Client: The site centres on a glutamine in a target helix, with hydrophobic residues on one side and acidic ones on the other. The protein is an RNA polymerase sigma-70 region 2 domain-containing protein from Streptosporangiaceae.

The target sequence: MEADSRFAEFVAERGDALLRYGYVLAGNPHDAADLVQEALLKLRAAWPRVRLKENPESYARTTMARLHIAAWRLRRREQPACPVGDEMYVIDLSKIE

The starting 68-residue minibinder: EVIRIILAYMRRFRSSDLSEEEARRLFDRVEREARSLRELARREGPAAERAFDFFLRLLRRRLRRRRR

Co-folded model of the target and the binder:
Amino acid sequence: MEADSRFAEFVAERGDALLRYGYVLAGNPHDAADLVQEALLKLRAAWPRVRLKENPESYARTTMARLHIAAWRLRRREQPACPVGDEMYVIDLSKIE
Amino acid sequence: EVIRIILAYMRRFRSSDLSEEEARRLFDRVEREARSLRELARREGPAAERAFDFFLRLLRRRLRRRRR
């Protein structure tokens, strides 16, 4: 209940900035909107932890960058052989700030 | 809670999970309910209303990606 209200305040305050960041990453408004949407869904799921221990905007920006890099890698690789260890992606997602 | 409703719609709009026709039908549903959803957001406060409007802009950009 209160988490939804706090999340709404964050989106109202920072949503346009995140969308601008998405434009920087993706280079077009449609891909930027996809990145922001996915990042906000992930942020809401993690909201209780992120609000207490992290910066929500930083979390969202990092999430957008990770999603963009993953999509870019898939487009550059026609047949993705697993990189040496999936840990490279896990490190990017779970250990990079 | 308007935010929970919006997030449910956004989850449904994940591109990998919907065909173009399914996404269009879902968007049409959101547009039909937009007045009621905005009214709920207004009751929760101006931040909720602004957040709803932001999410609606995101959905519209995703659906109108290519027309030509």

Consultant: That glutamine is the target's Gln37, and the binder's first and third helices both reach it. Every structure and binding verdict here is a prediction from a modelled interface, with nothing measured. Each mutant is compared with the reference, the best design so far. Changes are always in the binder, and I mark target residues as such.

Client: Take arginine 4 to alanine with leucine 63 to isoleucine. Arg4 grazes target Asp4, and Leu63 has no lasting contact. True or false: this mutant no longer binds as well as the starting design.

Consultant: False; it is predicted to bind better and becomes the reference. Ala4 still only grazes target Asp4 and Ile63 stays out of contact, so the interface offers no clear explanation.

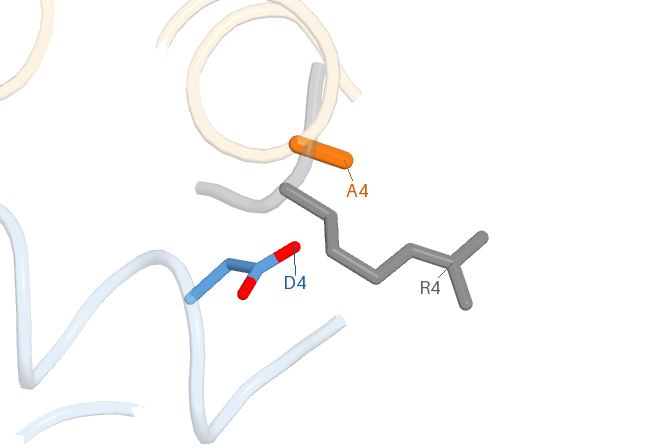
Arginine 4 to alanine beside target Asp4, with the old side chain gray, the new one orange and the target's residues blue. Throughout, dashed lines are the polar contacts of just the one model drawn; the text follows the consensus of the predictions, so the two can differ.

Client: What is the binding outcome of leucine 58 to tyrosine with arginine 65 to leucine? Leu58, in the third helix, rests against target Ala33, Val36 and Gln37, while Arg65 has no stable partner in this reference.

Consultant: A large predicted reduction, with no reliable binding arrangement. Tyrosine may be too bulky and polar for that snug spot, though the change at 65 could contribute.

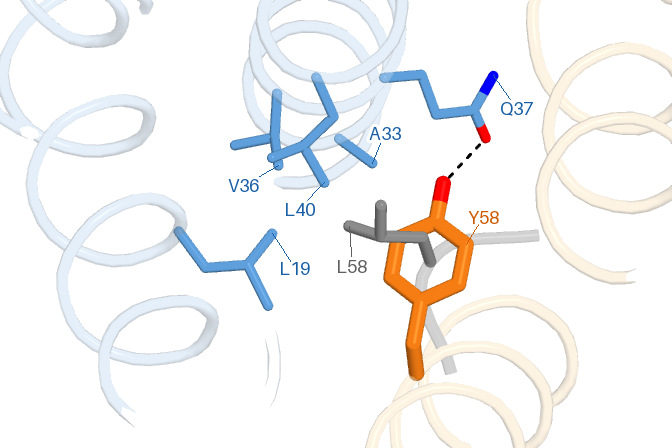
Leucine 58 to tyrosine, with target Leu19, Ala33, Val36, Gln37 and Leu40.

Client: Glu1 touches target Met1 and sits near the similarly charged target Asp4; Arg60 makes no regular contact. True or false: glutamate 1 to leucine with arginine 60 to tyrosine makes a weaker binder.

Consultant: True, it is predicted to be weaker. Leu1 keeps target Met1 and Tyr60 finds no partner, while Leu58 and Arg62 stop packing against target Gln37. Any relief from charge repulsion apparently fails to compensate.

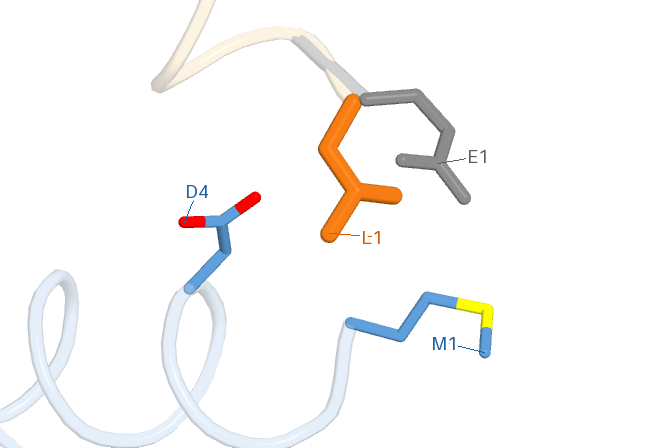
Glutamate 1 to leucine, near target Met1 and Asp4.

Client: Is phenylalanine 54 to valine with arginine 62 to isoleucine neutral? Phe54 covers target Val11, Gly15 and Val36. Arg62 lies along target Ala33, Asp34 and Gln37, with a salt bridge to the aspartate and a hydrogen bond to the glutamine.

Consultant: No, it is predicted to be highly detrimental. Val54 reaches only target Val11. Ile62 keeps the packing but can form neither polar bond, and Leu58 loses target Gln37. Reduced hydrophobic coverage and the missing charge pair could both matter.

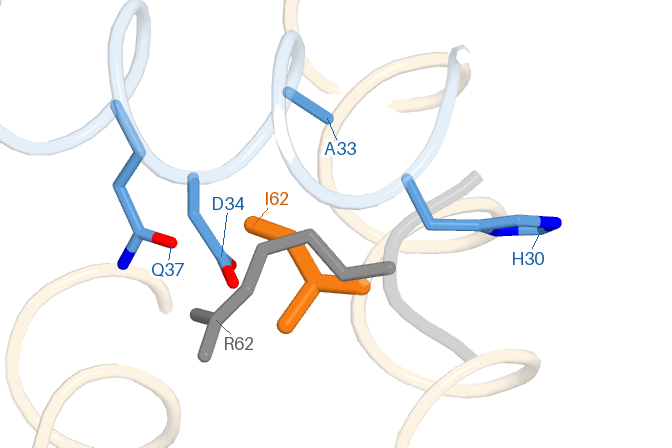
Arginine 62 to isoleucine, with target His30, Ala33, Asp34 and Gln37.

Client: Does arginine 14 to asparagine with alanine 51 to asparagine improve recognition? Arg14, in the first helix, pairs with target Glu38 and touches target Leu41. Ala51 sits against target Ala8 and Val11.

Consultant: No, predicted recognition worsens sharply. Asn14 keeps target Leu41 but loses the salt bridge. Asn51 hydrogen-bonds to the backbone of target Ala8 and Ala12, yet Met10 loses its backbone hydrogen bond with target Gln37 and Leu58 loses target Val36. Besides the lost charge, a larger residue at 51 may disturb the close fit between helices.

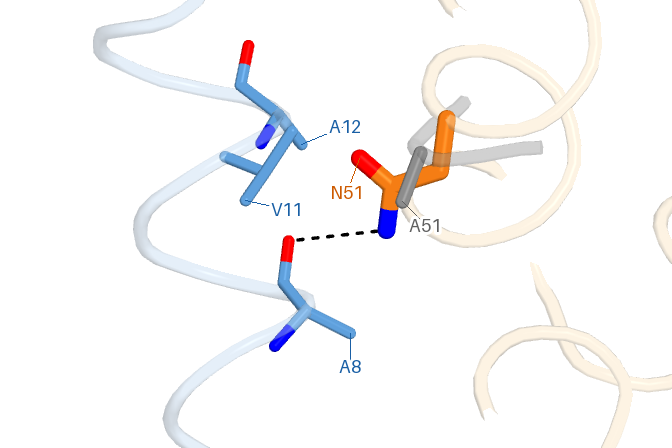
Alanine 51 to asparagine, against target Ala8, Val11 and Ala12.

Client: Evaluate the effect on affinity of phenylalanine 54 to serine with arginine 64 to isoleucine. Phe54 spans target Val11, Gly15 and Val36; Arg64 only brushes target His30.

Consultant: Predicted affinity falls steeply, and no dependable complex emerges. I suspect the serine most. Glycine has no side chain, so target Gly15 leaves a hollow that a ring can cover and a small polar group cannot.

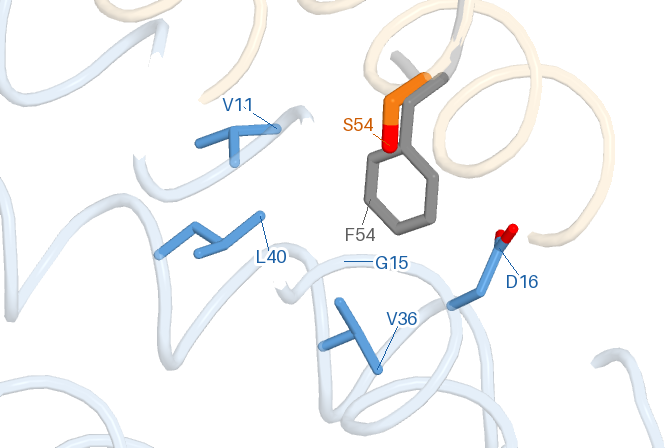
Phenylalanine 54 to serine, laid onto the earlier design's pose, with target Val11, Gly15, Asp16, Val36 and Leu40.

Client: Consider isoleucine 3 to tryptophan with arginine 64 to valine. Ile3 meets target Asp4 and Ala8, and Arg64 skims target His30. True or false: the mutant no longer binds as well as the reference.

Consultant: True, it is modelled to bind less well. Trp3 adds target Phe7 and a hydrogen bond to the backbone of target Asp4, while Val64 remains marginal. The binder also shifts, which suggests that the big ring fits only at the expense of the overall seating.

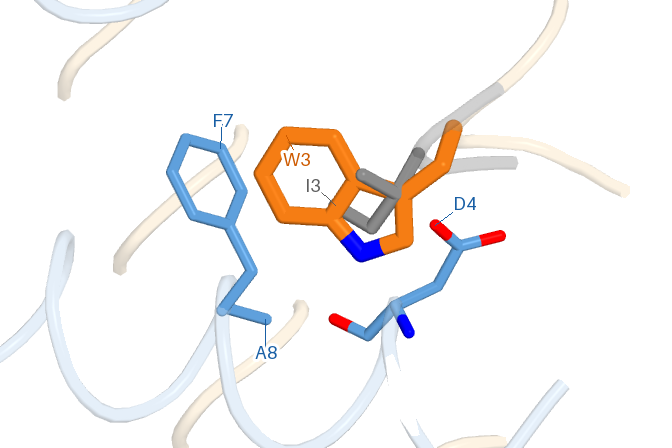
Isoleucine 3 to tryptophan, with target Asp4, Phe7 and Ala8.

Client: What is the outcome of alanine 48 to tyrosine with arginine 65 to tyrosine? Ala48 hardly reaches target Ala8, and Arg65 has no settled contact.

Consultant: A predicted reduction. Tyr48 lies on target Asp4, Ser5 and Ala8, hydrogen-bonding to the serine's backbone, and Tyr65 meets target Pro29 and His30. But Ile3 loses target Asp4, Leu58 loses target Gln37, and Arg61 loses its backbone hydrogen bond with target His30. Bulk at the edges seems to compromise existing contacts.

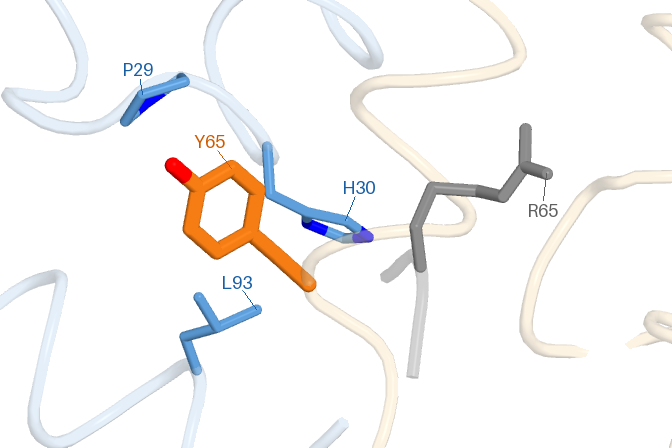
Arginine 65 to tyrosine, with the old binder laid onto the new pose, near target Pro29, His30 and Leu93.

Client: Ile3 contacts target Asp4 and Ala8. Met10 lies against target Gln37 and Leu41, with a backbone hydrogen bond to the glutamine. True or false: isoleucine 3 to methionine with methionine 10 to lysine weakens the binder.

Consultant: True, it is predicted to be far weaker, with no trustworthy placement. A charge beside target Leu41 is a plausible cause, though the two changes cannot be separated.

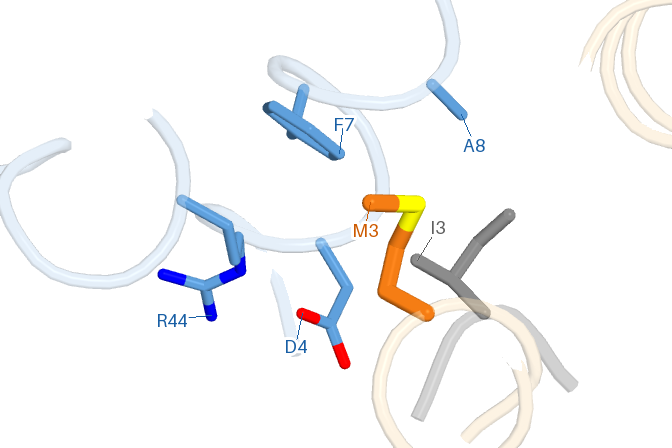
Isoleucine 3 to methionine, laid onto the earlier design's pose, with target Asp4, Phe7, Ala8 and Arg44.

Client: Is phenylalanine 55 to methionine with leucine 58 to isoleucine neutral? Phe55 touches target Val11 and Leu40, and Leu58 touches target Ala33, Val36 and Gln37.

Consultant: No, it is predicted to be beneficial, and both changes enter the reference. Met55 keeps only target Val11, while Ile58 holds the old contacts and adds target Leu19. Ile3 and Leu7 gain target Phe7, and Arg14 gains target Ser94, although Ile3 leaves target Asp4 and Arg62 loses its hydrogen bond to target Gln37. Together, the reshaped hydrophobic side chains may let both helices settle better.

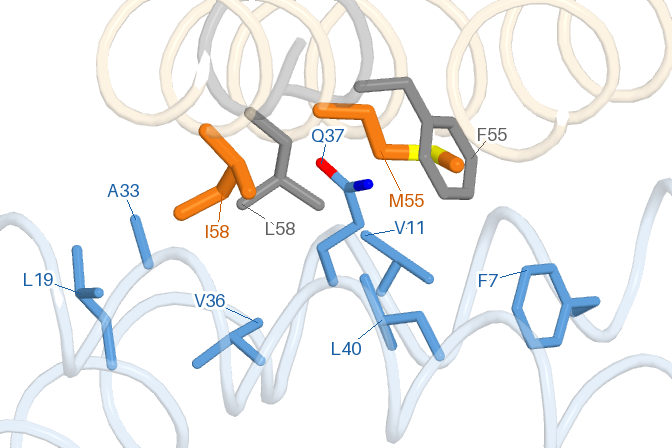
Leucine 58 to isoleucine and phenylalanine 55 to methionine, with target Phe7, Val11, Leu19, Ala33, Val36, Gln37 and Leu40.

Client: Does arginine 67 to isoleucine improve recognition? Arg67 is in the binder's tail and has no persistent target contact.

Consultant: Yes, predicted recognition improves, and this becomes the reference. Ile67 makes no lasting contact either, though Arg62 now packs against target Ala33. The effect is presumably indirect, perhaps from easing repulsion within the arginine-rich tail.

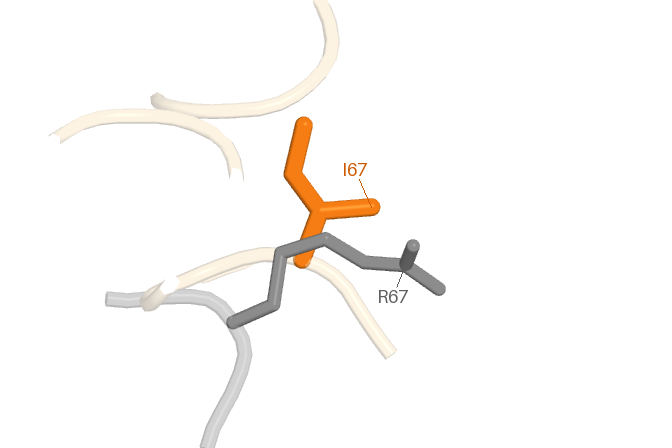
Arginine 67 to isoleucine, with no target residue close enough to be drawn.

Client: Evaluate glutamate 1 to lysine with leucine 59 to aspartate. Glu1 now lies against target Asp4, like charge to like, and Leu59 just grazes target Gln37.

Consultant: Computed affinity drops greatly. Lys1 forms no stable contact, and Asp59 remains marginal. The binder shifts, and Arg14 leaves target Leu41 and Ser94. Aspartate is a poor helix former and may unsettle the third helix, but that is an inference.

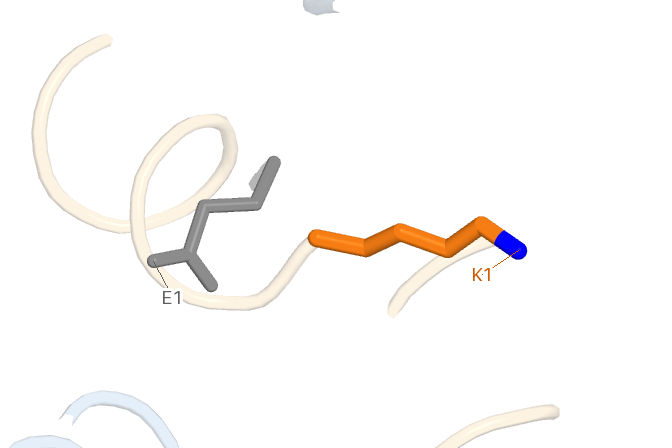
Glutamate 1 to lysine, with the old binder laid onto the new pose and no target residue close enough to be drawn.

Client: Take methionine 55 to lysine with arginine 65 to aspartate. Met55 touches target Val11. In this reference, Arg65 rests on target His30 and forms salt bridges with target Asp31 and Asp34. True or false: the mutant no longer binds as well.

Consultant: True, it is predicted to bind far less well, and its position on the target is unresolved. Either change could be responsible: one brings a charge to a hydrophobic patch, and the other points an acid toward two acids.

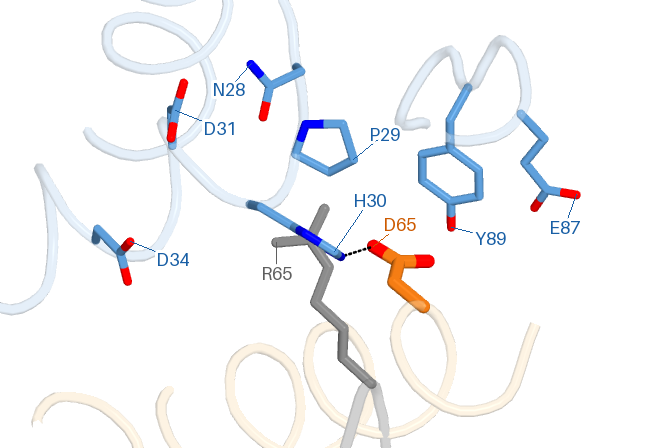
Arginine 65 to aspartate, with target residues including His30, Asp31, Asp34 and Glu87.

Client: What is the outcome of glutamate 1 to glutamine with phenylalanine 54 to arginine? Glu1 adjoins target Asp4, and Phe54 now spans target Val11, Gly15, Asp16, Leu19 and Val36.

Consultant: A large predicted reduction. Gln1 only skims target Met1 and Asp4. Arg54 keeps target Gly15, forms a salt bridge with target Asp16 and hydrogen-bonds to the backbone of target Ala12, but abandons the valines and leucine. As with valine and serine at 54, lost hydrophobic coverage is the likely problem.

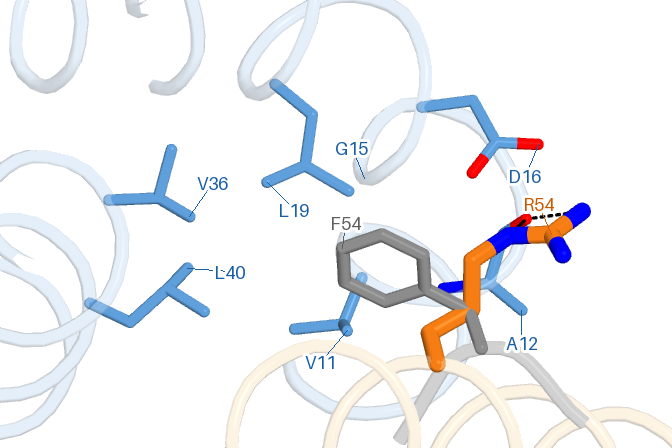
Phenylalanine 54 to arginine, with target residues including Val11, Ala12, Gly15, Asp16, Leu19 and Val36.

Client: Glu1 still faces target Asp4, and Asp17, in a binder loop, has no regular partner. True or false: glutamate 1 to serine with aspartate 17 to glutamate makes a weaker binder.

Consultant: False, it is predicted to be stronger and becomes the reference. Ser1 hydrogen-bonds to target Asp4, while Glu17 stays out of contact. Ile3 regains target Asp4, and Arg61 gains a hydrogen bond to target Tyr23. Replacing repulsion with a hydrogen bond, which leucine, lysine and glutamine do not form here, may help, though Glu17 could share the credit.

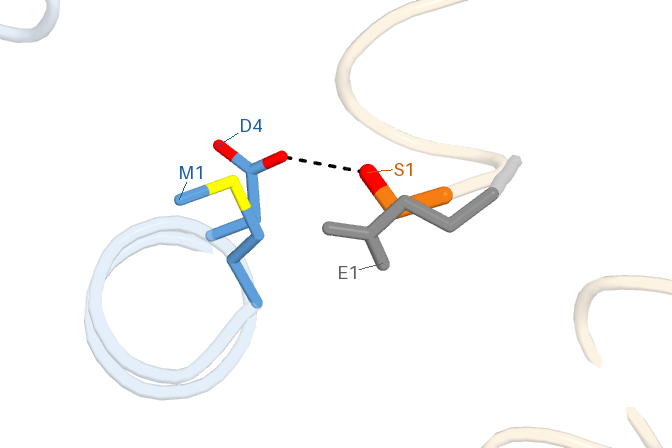
Glutamate 1 to serine, with target Met1 and Asp4.

Client: Is leucine 7 to serine neutral? Leu7, in the first helix, contacts target Phe7 and Arg44.

Consultant: Yes, neutral in the prediction, so the reference stands. Ser7 keeps target Arg44 but loses the phenylalanine. Phe54 gains target Leu40, and Arg61 loses its hydrogen bonds with target Tyr23 and His30, while Arg65 gains one to that histidine's backbone. The leucine's extra packing seems dispensable.

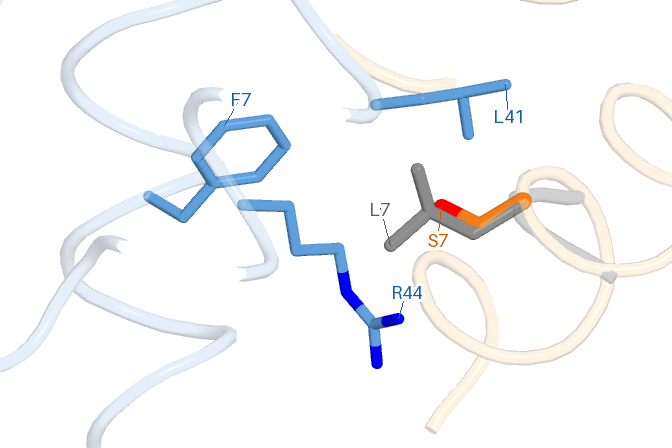
Leucine 7 to serine, with target Phe7, Leu41 and Arg44.

Client: Does arginine 14 to lysine with alanine 48 to threonine improve recognition? Arg14 pairs with target Glu38, touches target Leu41 and Ser94, and sits near the positive target Lys42. Ala48 brushes target Ala8.

Consultant: No, predicted recognition worsens. Lys14 keeps the salt bridge but loses target Leu41 and Ser94, and Thr48 stays peripheral. Ser16 stops packing on target Asp92, and Arg61 again loses both hydrogen bonds. Arginine's broad, flat tip may supply packing that lysine cannot.

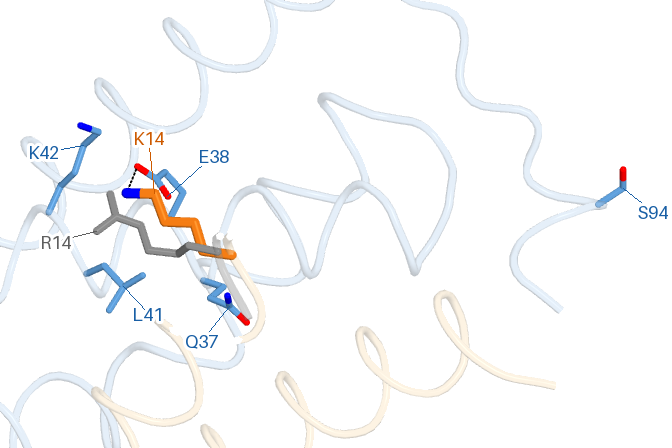
Arginine 14 to lysine, with target Gln37, Glu38, Leu41, Lys42 and Ser94.

Client: Evaluate leucine 7 to serine with arginine 38 to leucine. Leu7 meets target Phe7 and Arg44; Arg38, in the binder's second helix, has no consistent contact.

Consultant: There is no discernible effect on predicted affinity, and neither change is kept. Ser7 again holds only target Arg44, and Leu38 finds no partner. Since the serine alone is neutral, position 38 appears to matter little here.

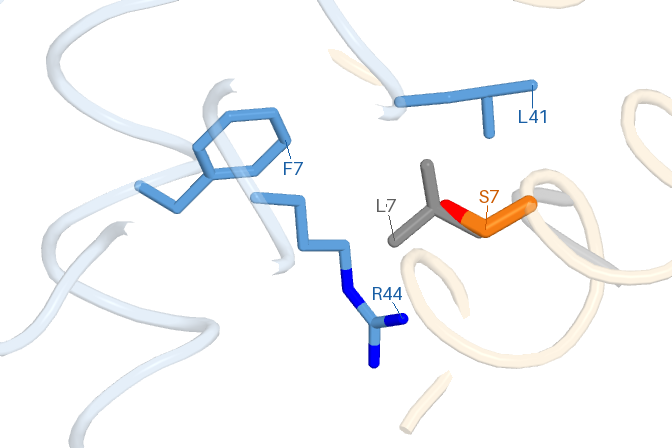
Leucine 7 to serine in this paired mutant, with target Phe7, Leu41 and Arg44.

Client: Take alanine 48 to threonine alone, where Ala48 scarcely reaches target Ala8. True or false: the mutant no longer binds as well as the reference.

Consultant: False; it is predicted to bind about as well, and the reference stays. Thr48 is equally peripheral. That points to Lys14 as the cause of the decline when those two are paired. Arg61 loses its hydrogen bond to target Tyr23 here too, so that bond looks optional.

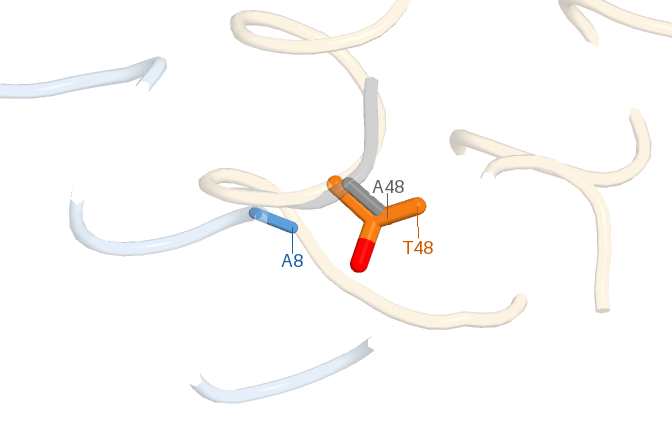
Alanine 48 to threonine, beside target Ala8.

Client: Which design comes out best overall?

Consultant: The one carrying Ser1, Ala4, Glu17, Met55, Ile58, Ile63 and Ile67. It is predicted to bind far better than the start, with a confidently modelled interface.

Its sequence: SVIAIILAYMRRFRSSELSEEEARRLFDRVEREARSLRELARREGPAAERAFDFMLRILRRRIRRRIR

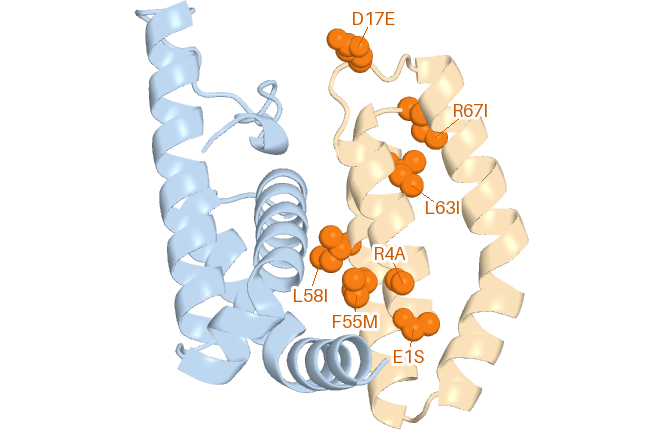
The whole final complex, with the target pale blue, the binder pale orange and the side chains that differ from the start as orange spheres.

Client: So what does this target want from a binder?

Consultant: The predictions favor a hydrophobic centre on the third helix: Phe54 over target Val11, Gly15, Leu19 and Val36, Met55 beside it, Ile58 reaching target Gln37, and a small Ala51. On the first helix, they favor keeping Ile3 by target Phe7 and Ala8, and Met10 against target Gln37 and Leu41.

Around that centre, the favored design meets target acids with arginines: Arg14 with target Glu38, Arg57 with target Asp16, Arg62 with target Asp34, and Arg65 with target Asp31 and Asp34. Ser1 gives target Asp4 a small hydrogen-bonding partner. Position 7 tolerates serine, and 48 tolerates threonine.

Most of the cautions come from paired changes, so they are inferences. The predictions disfavor small or charged residues at 54, charges at 10, 55 or 59, large aromatics at 3, 48 or 58, and replacing the arginines at 14, 62 or 65. Above all, they favor preserving the central fit over adding contacts that disturb it.